# Tuning a Helical Minibinder Against a DUF4123 Protein

The starting design is a 64-residue minibinder that lays two helices against its target, a DUF4123 domain-containing protein from Longimicrobium sp.

Target sequence: MSAPATSNPLLQTRPASLEELRELAAAGRLYAVIDACDTPVVPEKARELGETRAVSLYRGTADEQYWAFAPYLFAVDGDLLDWIAADLWTEPWGIFAVADGDIEAVRRHFRRFLLVQAPDGEQWYFRFYDPRVLSTFLPSCSQIQLNDLFSDVAGYICTDSTGELLFLSLAEGSSSRKPPMRIRIWPQRGR

Starting binder: MFEIDFTFEEFYEAMRQFNEMMKKLRKDDGADTRKEIRKLLNEISAIQQEVFKQFKEAKQKLNR

Folding the sequences together gives this model.
């Protein structure tokens, strides 16, 4: 059993609220990555909203074969936020992200994390959009990893273990605007 | 402690089973198949949570 989480001094965490999410959505800054995971209303909602508002993070053959279980990226407005809060909230449905880019820029950002290289050279499917995974991963990150995860995203908002919303962002003074880099989430072997 | 090494084995087995069930889904898209896939994805998430907790603990010990 792992010990309780220890804070990462490079990371800032604070409570978030539904009111804050509504303000971000109204400003056009709120995105969500929603795990379809056998919930057909998710890809149906994405199709209804169209490509400027919703896209699968899979593409090509993977999307054609596995769309029913794919993570979908949404530009969140007030109506979609109400839908998430009413219908999905009680499950690890996904995560929110705060970003200033358009949906294609945010999609490019997240697609970098779907497959990551493990220390043995094999690729791992990284379920970063599971709030339990992301909220555990971020406190373990180095500065380089945080720069990558926040390069095009100003903050992540996840459900914590008590069902409350946590806003996670770079600590003041650690922020960096760097070119996108290849993601490494594992220490090198030989530690 | 080598919790990281045993978690990698569990992860690779879960990913193998996930890939096999996704193949089955293409041929037999039923409620039982979908339920098993959801279970495997939850197992993968749980393994990733444990691995990241162990990485955090190891980094904090080395950085003290």
């Amino acid at each position: 059993m792992s010990a309780p989480a220890t804070s990462n001094p490079l990371l800032q965490t604070r409570p978030a609220s539904l009111e804050e999410l509504r303000e971000l959505a109204a400003a056009g800054r709120l995105y969500a990555v929603i795990d379809a995971c056998d919930t057909p209303v998710v890809p149906e909602k994405a199709r209804e909203l169209g490509e400027t508002r919703a896209v699968s993070l899979y593409r090509g053959t993977a999307d054609e074969q596995y769309w029913a279980f794919a993570p979908y990226l949404f530009a969140v407005d007030g109506d979609l936020l109400d839908w998430i809060a009413a219908d999905l909230w009680t499950e690890p449905w996904g995560i929110f992200a705060v970003a200033d880019g358009d949906i294609e820029a945010v999609r490019r950002h997240f697609r970098r994390f779907l497959l990551v290289q493990a220390p043995d050279g094999e690729q791992w499917y990284f379920r970063f959009y599971d709030p339990r995974v992301l909220s555990t991963f971020l406190p373990s990150c180095s500065q380089i990893q945080l720069n990558d995860l926040f390069s095009d995203v100003a903050g992540y908002i996840c459900t914590d273990s008590t069902g409350e919303l946590l806003f996670l962002s770079l600590a003041e003074g650690s922020s960096s605007r760097k070119p996108p880099m290849r993601i490494r989430i594992w220490p090198q072997r030989g530690r | 402690m080598f919790e990281i090494d045993f978690t990698f084995e569990e992860f690779y087995e879960a990913m193998r089973q996930f890939n096999e069930m996704m193949k089955k889904l293409r041929k037999d898209d039923g409620a039982d198949t979908r339920k098993e896939i959801r279970k495997l994805l939850n197992e993968i998430s749980a393994i990733q949570q444990e691995v990241f907790k162990q990485f955090k603990e190891a980094k904090q010990k080395l950085n003290r």

Helix 1 places F8, F11 and Y12 against target W124, M15 against target Y125, and M22 and L25 against target F69. In helix 2, S45 hydrogen-bonds to target R127 and D130, Q48 bonds to the backbone of target Y125 and R127, and F52 rests among target F126, V133, T136 and F137.

All structures and binding effects described here are computed predictions, not laboratory measurements. Mutations are always in the binder, and each candidate is compared with the current lead, initially the starting design.

## M15Q and Q48S

Combining M15Q with Q48S is computed to be unfavorable. No reliable binding arrangement emerges, so only the old contacts offer clues. Serine is probably too short to reach the target backbone as Q48 does, though the change at position 15 may also contribute.

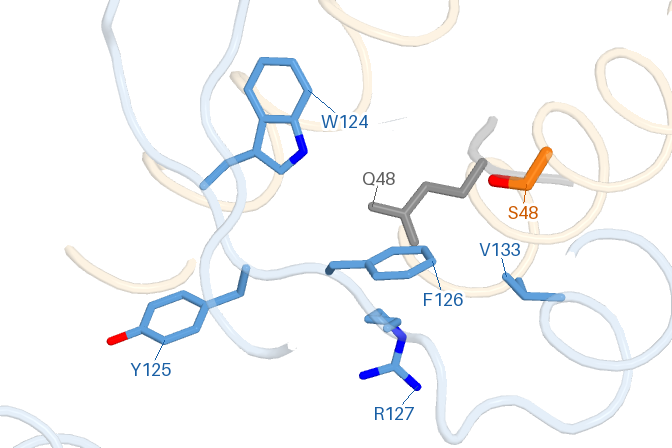
Q48S near target Y125, F126 and R127, with the old side chain gray, the new one orange and target residues blue. Only one of the repeated predictions is pictured each time, with dashes for its possible hydrogen bonds; a bond that most other predictions lack is treated as absent in the text.

## Q48F and E50I

With Q48F and E50I, predicted binding is reduced, and the binder again cannot be placed with confidence. E50 has no lasting target contact to lose. Suspicion therefore falls on position 48, where phenylalanine cannot reproduce the hydrogen bonds of the glutamine amide.

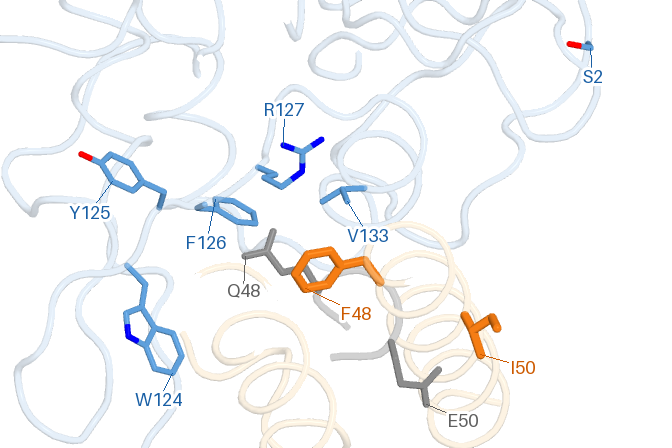
Q48F and E50I, shown with target Y125, F126, R127 and V133.

## F8Y and Y12F

F8Y and Y12F leave predicted binding essentially unchanged, so the starting design stays. Both new rings touch target W124, but position 8 leaves target P119 and position 12 loses its hydrogen bonds to target D120 and W124. Those bonds appear to add little.

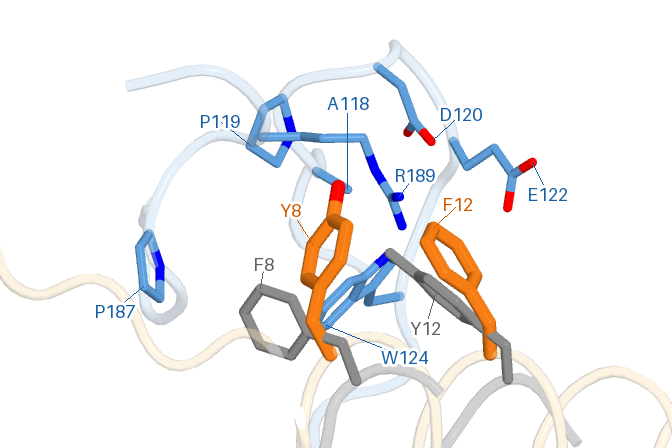
Y12F and F8Y beside target P119, D120, E122 and W124.

## Y12G and N42H

Y12G with N42H is expected to enhance affinity, and this candidate becomes the current lead. Glycine gives up the tyrosine's contacts. Position 42, which only grazed target R132, now hydrogen-bonds to target D38, while binder R34 loses its salt bridge to that aspartate. The backbone of binder L41 also gains a bond to target R127. The new bonds may outweigh the losses, but neither mutation is tested alone.

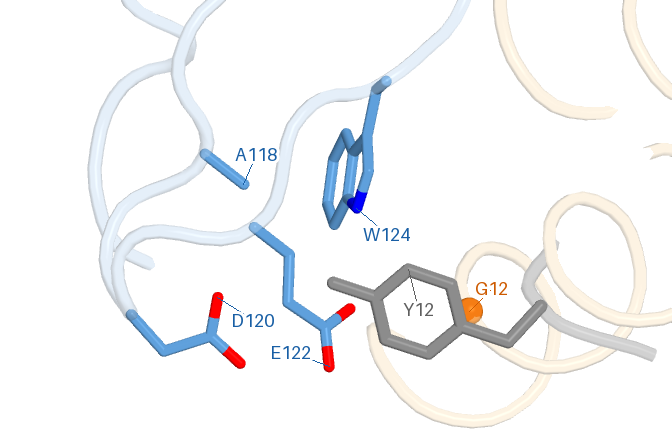
Y12G next to target D120, E122 and W124.

## L41N and F55I

The candidate carrying L41N and F55I underperforms in silico. N41 hydrogen-bonds to target R127 but lacks leucine's contact with target F69. Position 55 leaves target W186 and merely brushes target S140, and the binder shifts. Lost hydrophobic packing at either site is a plausible cause.

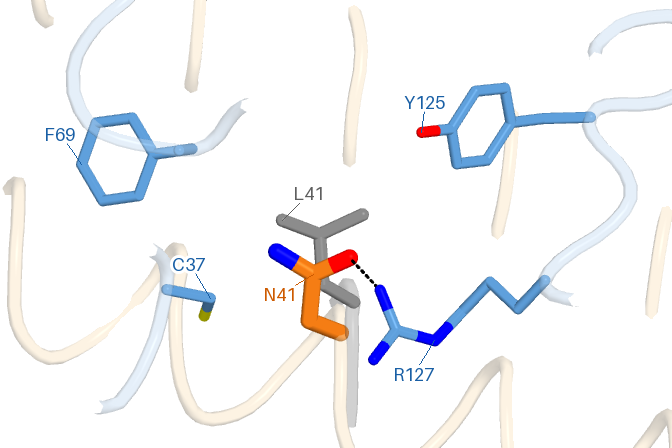
L41N among target C37, F69, Y125 and R127.

## F11M and R34H

F11M and R34H are computed to be favorable, and both are carried forward. Position 11 still lies against target W124 and position 34 against target F69, so the contacts do not explain the gain. The binder does shift, perhaps because flexible methionine lets it settle differently.

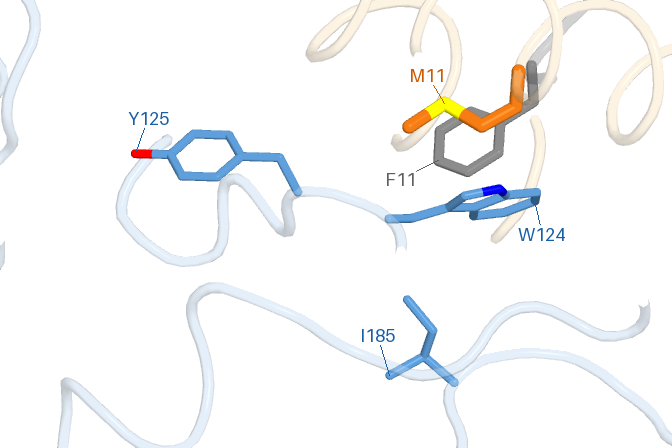
F11M with target W124, Y125 and I185.

## S45T and F52Y

S45T plus F52Y is expected to reduce affinity sharply. Threonine keeps the hydrogen bond to target R127 but not to target D130, and binder L41 loses its backbone bond. Y52 retains phenylalanine's neighbors while bringing a hydroxyl into largely nonpolar surroundings. Crowding by the added methyl, burial of the hydroxyl, or both could be responsible.

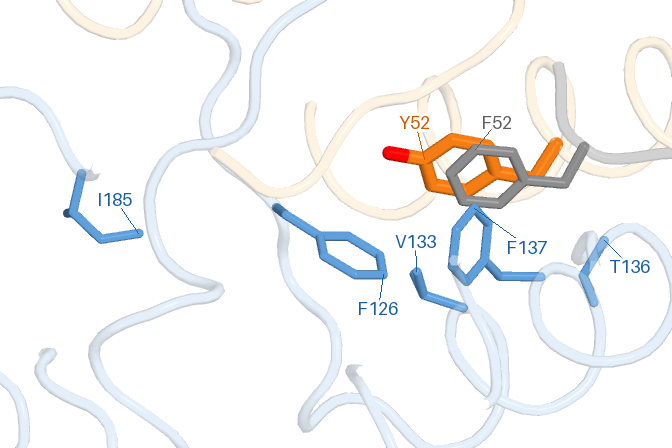
F52Y among target F126, V133, T136 and F137.

## F8Q, F18S, R26Y and K59Q

Together, F8Q, F18S, R26Y and K59Q greatly reduce predicted binding. Positions 8 and 18 had only marginal contacts, and Q59 preserves the bond to the target S140 backbone. Position 26, however, trades target Q65 and Y66 for target A62 and Y125, while binder M11 and M15 lose target W124 and Y125. Helix 1 seems to be displaced, though no single mutation can be blamed.

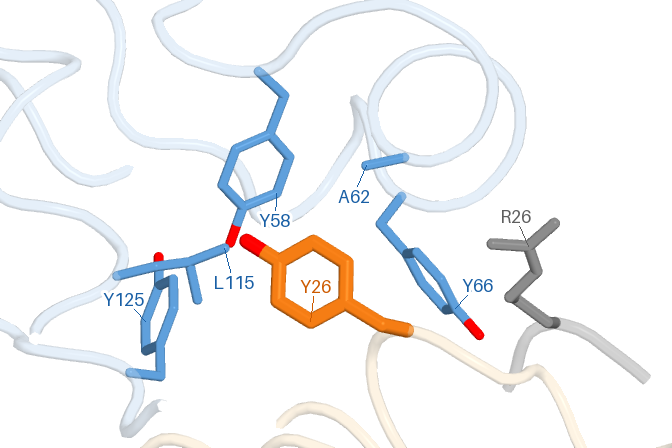
R26Y near target A62, Y66 and Y125, with the old binder superimposed on the new pose.

## Q49W and V51L

The Q49W and V51L candidate outperforms the current lead in silico and replaces it. Position 49 keeps target R132 and exchanges target V133 for packing and a hydrogen bond with target T136. Position 51, formerly without a stable contact, just reaches target W124. Binder K53 also meets target T136, so broader contact along this target helix may explain the gain.

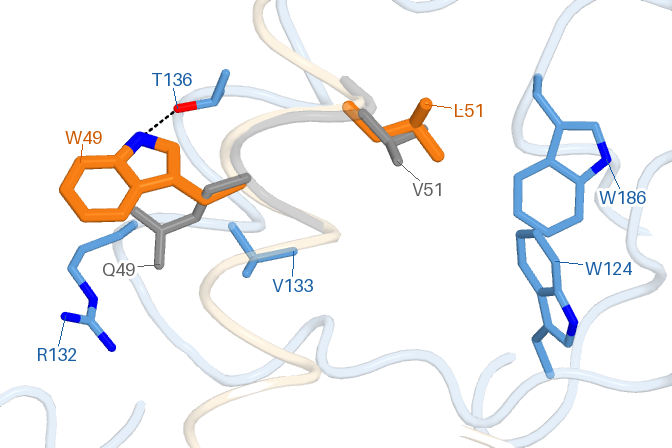
Q49W and V51L with target W124, R132, V133 and T136.

## M11F and M15R

M11F with M15R is computed to be strongly unfavorable. R15 forms salt bridges with target D120 and E122 but leaves target Y125. The binder moves, with F8 and F11 off target W124 and L25 off target F69. The new charge pairs apparently cannot repay the packing lost along helix 1.

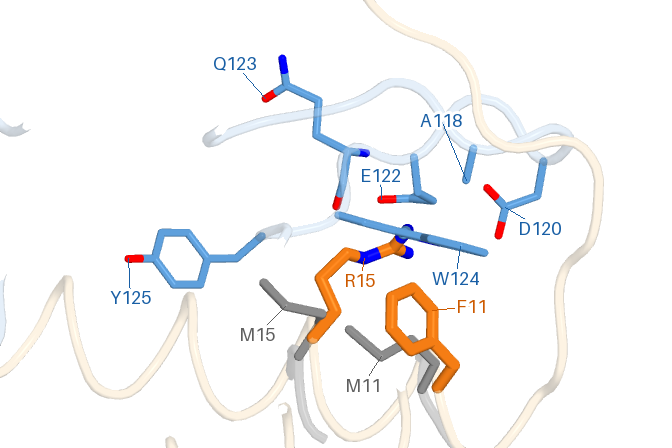
M15R and M11F near target D120, E122, W124 and Y125.

## D5S and F8A

After D5S and F8A, predicted binding is about the same, and neither is kept. Position 5 has no persistent contact in either form. A8 retains target W186 but loses target P119 and W124, suggesting that a large ring is dispensable here.

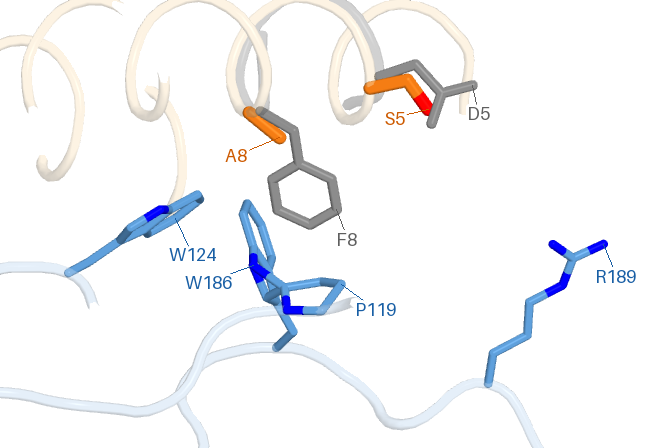
F8A and D5S, shown with target P119, W124 and W186.

## I44Q and Q48E

I44Q and Q48E are expected to hurt binding badly. E48 keeps a bond to the target R127 backbone and gains one to target W124, but the bond to the target Y125 backbone passes to Q44 as the binder shifts. Charged glutamate cannot donate a hydrogen bond and is costly to bury, which may explain the result. Losing hydrophobic I44 could also matter.

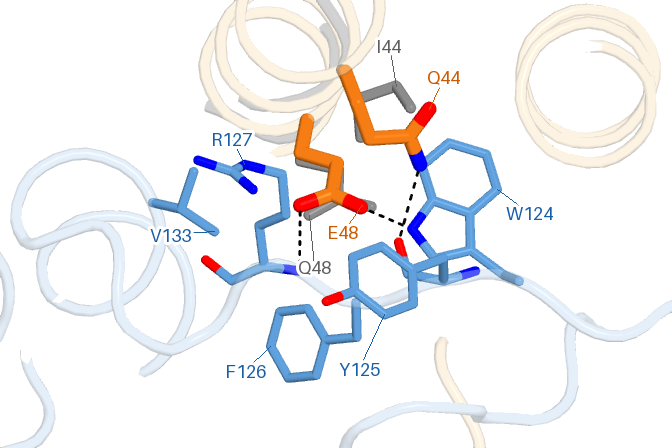
Q48E and I44Q beside target W124, Y125, F126 and R127.

## I44L and Q48K

Pairing I44L with Q48K underperforms by a wide margin in silico, yielding no trustworthy placement. Leucine is a modest change from the isoleucine lying against target R127. Lysine is the likelier problem, since it adds a charge and cannot accept a hydrogen bond from the target backbone.

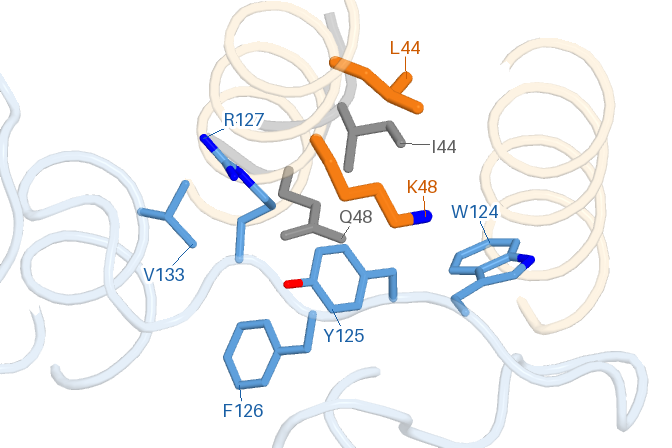
Q48K and I44L near target Y125, F126 and R127, with the candidate overlaid on the earlier design's pose.

## H34R and S45A

H34R and S45A are computed to be roughly neutral, so the current lead stands. Position 34 stays on target F69. Alanine replaces serine's hydrogen bonds to target R127 and D130 with simple packing, while binder M22 and L41 gain backbone bonds. Small size may matter more at position 45 than the hydroxyl does.

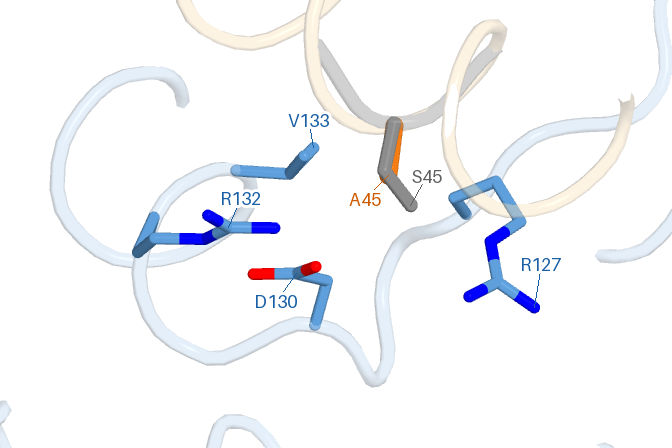
S45A facing target R127 and D130.

## G12Y and S45H

With G12Y and S45H, predicted binding is severely reduced, and no dependable complex is found. G12 only skims target W124, and the starting design accommodates tyrosine there. That points toward histidine, which is probably too bulky for serine's place beside target R127 and D130.

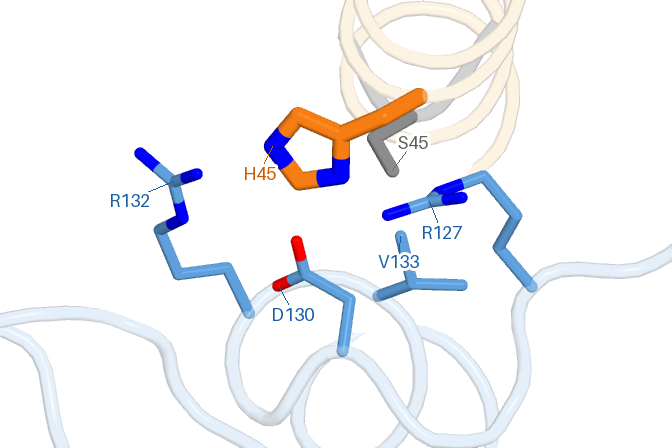
S45H with target R127, D130, R132 and V133.

## M22Y and W49E

M22Y combined with W49E is expected to reduce affinity. Y22 touches target Y66 as methionine does. E49 keeps target R132 but loses tryptophan's packing and hydrogen bond with target T136, and the binder shifts. Either that loss or the extra bulk at position 22 could be the cause.

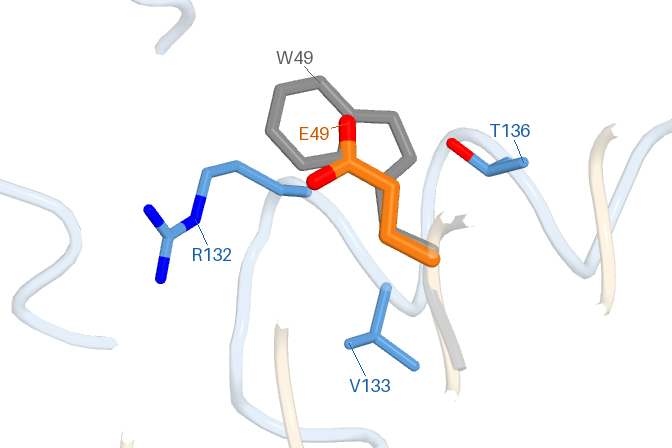
W49E beside target R132, V133 and T136.

## M15Q, N19K, L25Y and W49E

M15Q, N19K, L25Y and W49E together improve predicted binding, and all are kept. Q15 preserves methionine's packing against target W124 and Y125 and adds a hydrogen bond to the latter's backbone. Y25 covers target Y66 and F69 as leucine did, while position 19 remains without a stable contact. Binder M22 and R26 gain interactions with target Y66, and binder F18 with target Y125.

E49 again gives up target T136, so a better-seated helix 1 may supply the gain. M15Q and W49E each appeared earlier in an unfavorable pair, a reminder that a combination's outcome need not apply to each member.

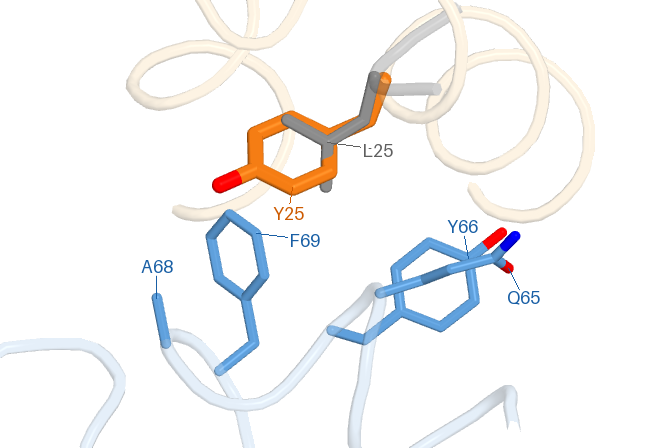
L25Y near target Q65, Y66, A68 and F69.

## The final design

This last candidate is the best overall and is predicted to bind far better than the start, with a confidently modelled interface. It carries F11M, Y12G, M15Q, N19K, L25Y, R34H, N42H, Q49E and V51L.

Final binder: MFEIDFTFEEMGEAQRQFKEMMKKYRKDDGADTHKEIRKLLHEISAIQEELFKQFKEAKQKLNR

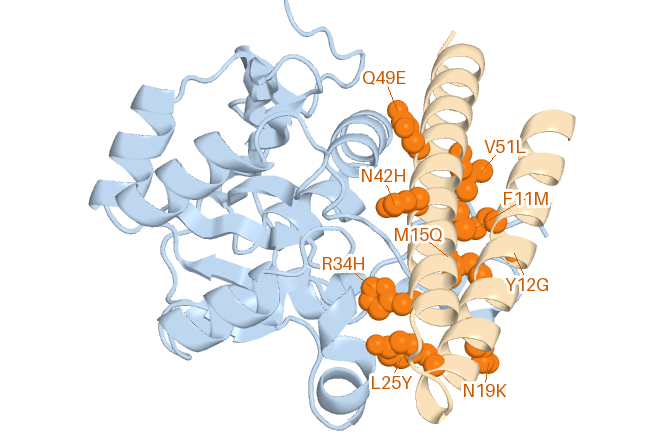
The final complex, with the target pale blue, the binder pale orange and side chains that differ from the start as orange spheres.

## What this target wants from a binder

The predictions favor a helix 2 fitted closely to target Y125 through F137. At binder position 48 they favor glutamine, whose neutral amide can both donate and accept hydrogen bonds with the target backbone. Every candidate replacing it fares worse, although each also carries another mutation. Position 45 appears to need a small residue, serine or alanine. Hydrophobic L41, I44, F52 and F55 supply the surrounding packing, and H42 offers target D38 a polar partner.

On helix 1, the predictions favor continuous coverage of the target's aromatic residues: flexible M11 and Q15 against target W124 and Y125, and M22, Y25 and R26 around target Y66. Binder positions 8, 12, 34 and 49 seem more tolerant.

The same predictions argue against charge at position 48, bulk or branching at 45, and added polarity at 41 or 52. They also discourage new salt bridges that come at the cost of pulling helix 1 off its aromatic partners.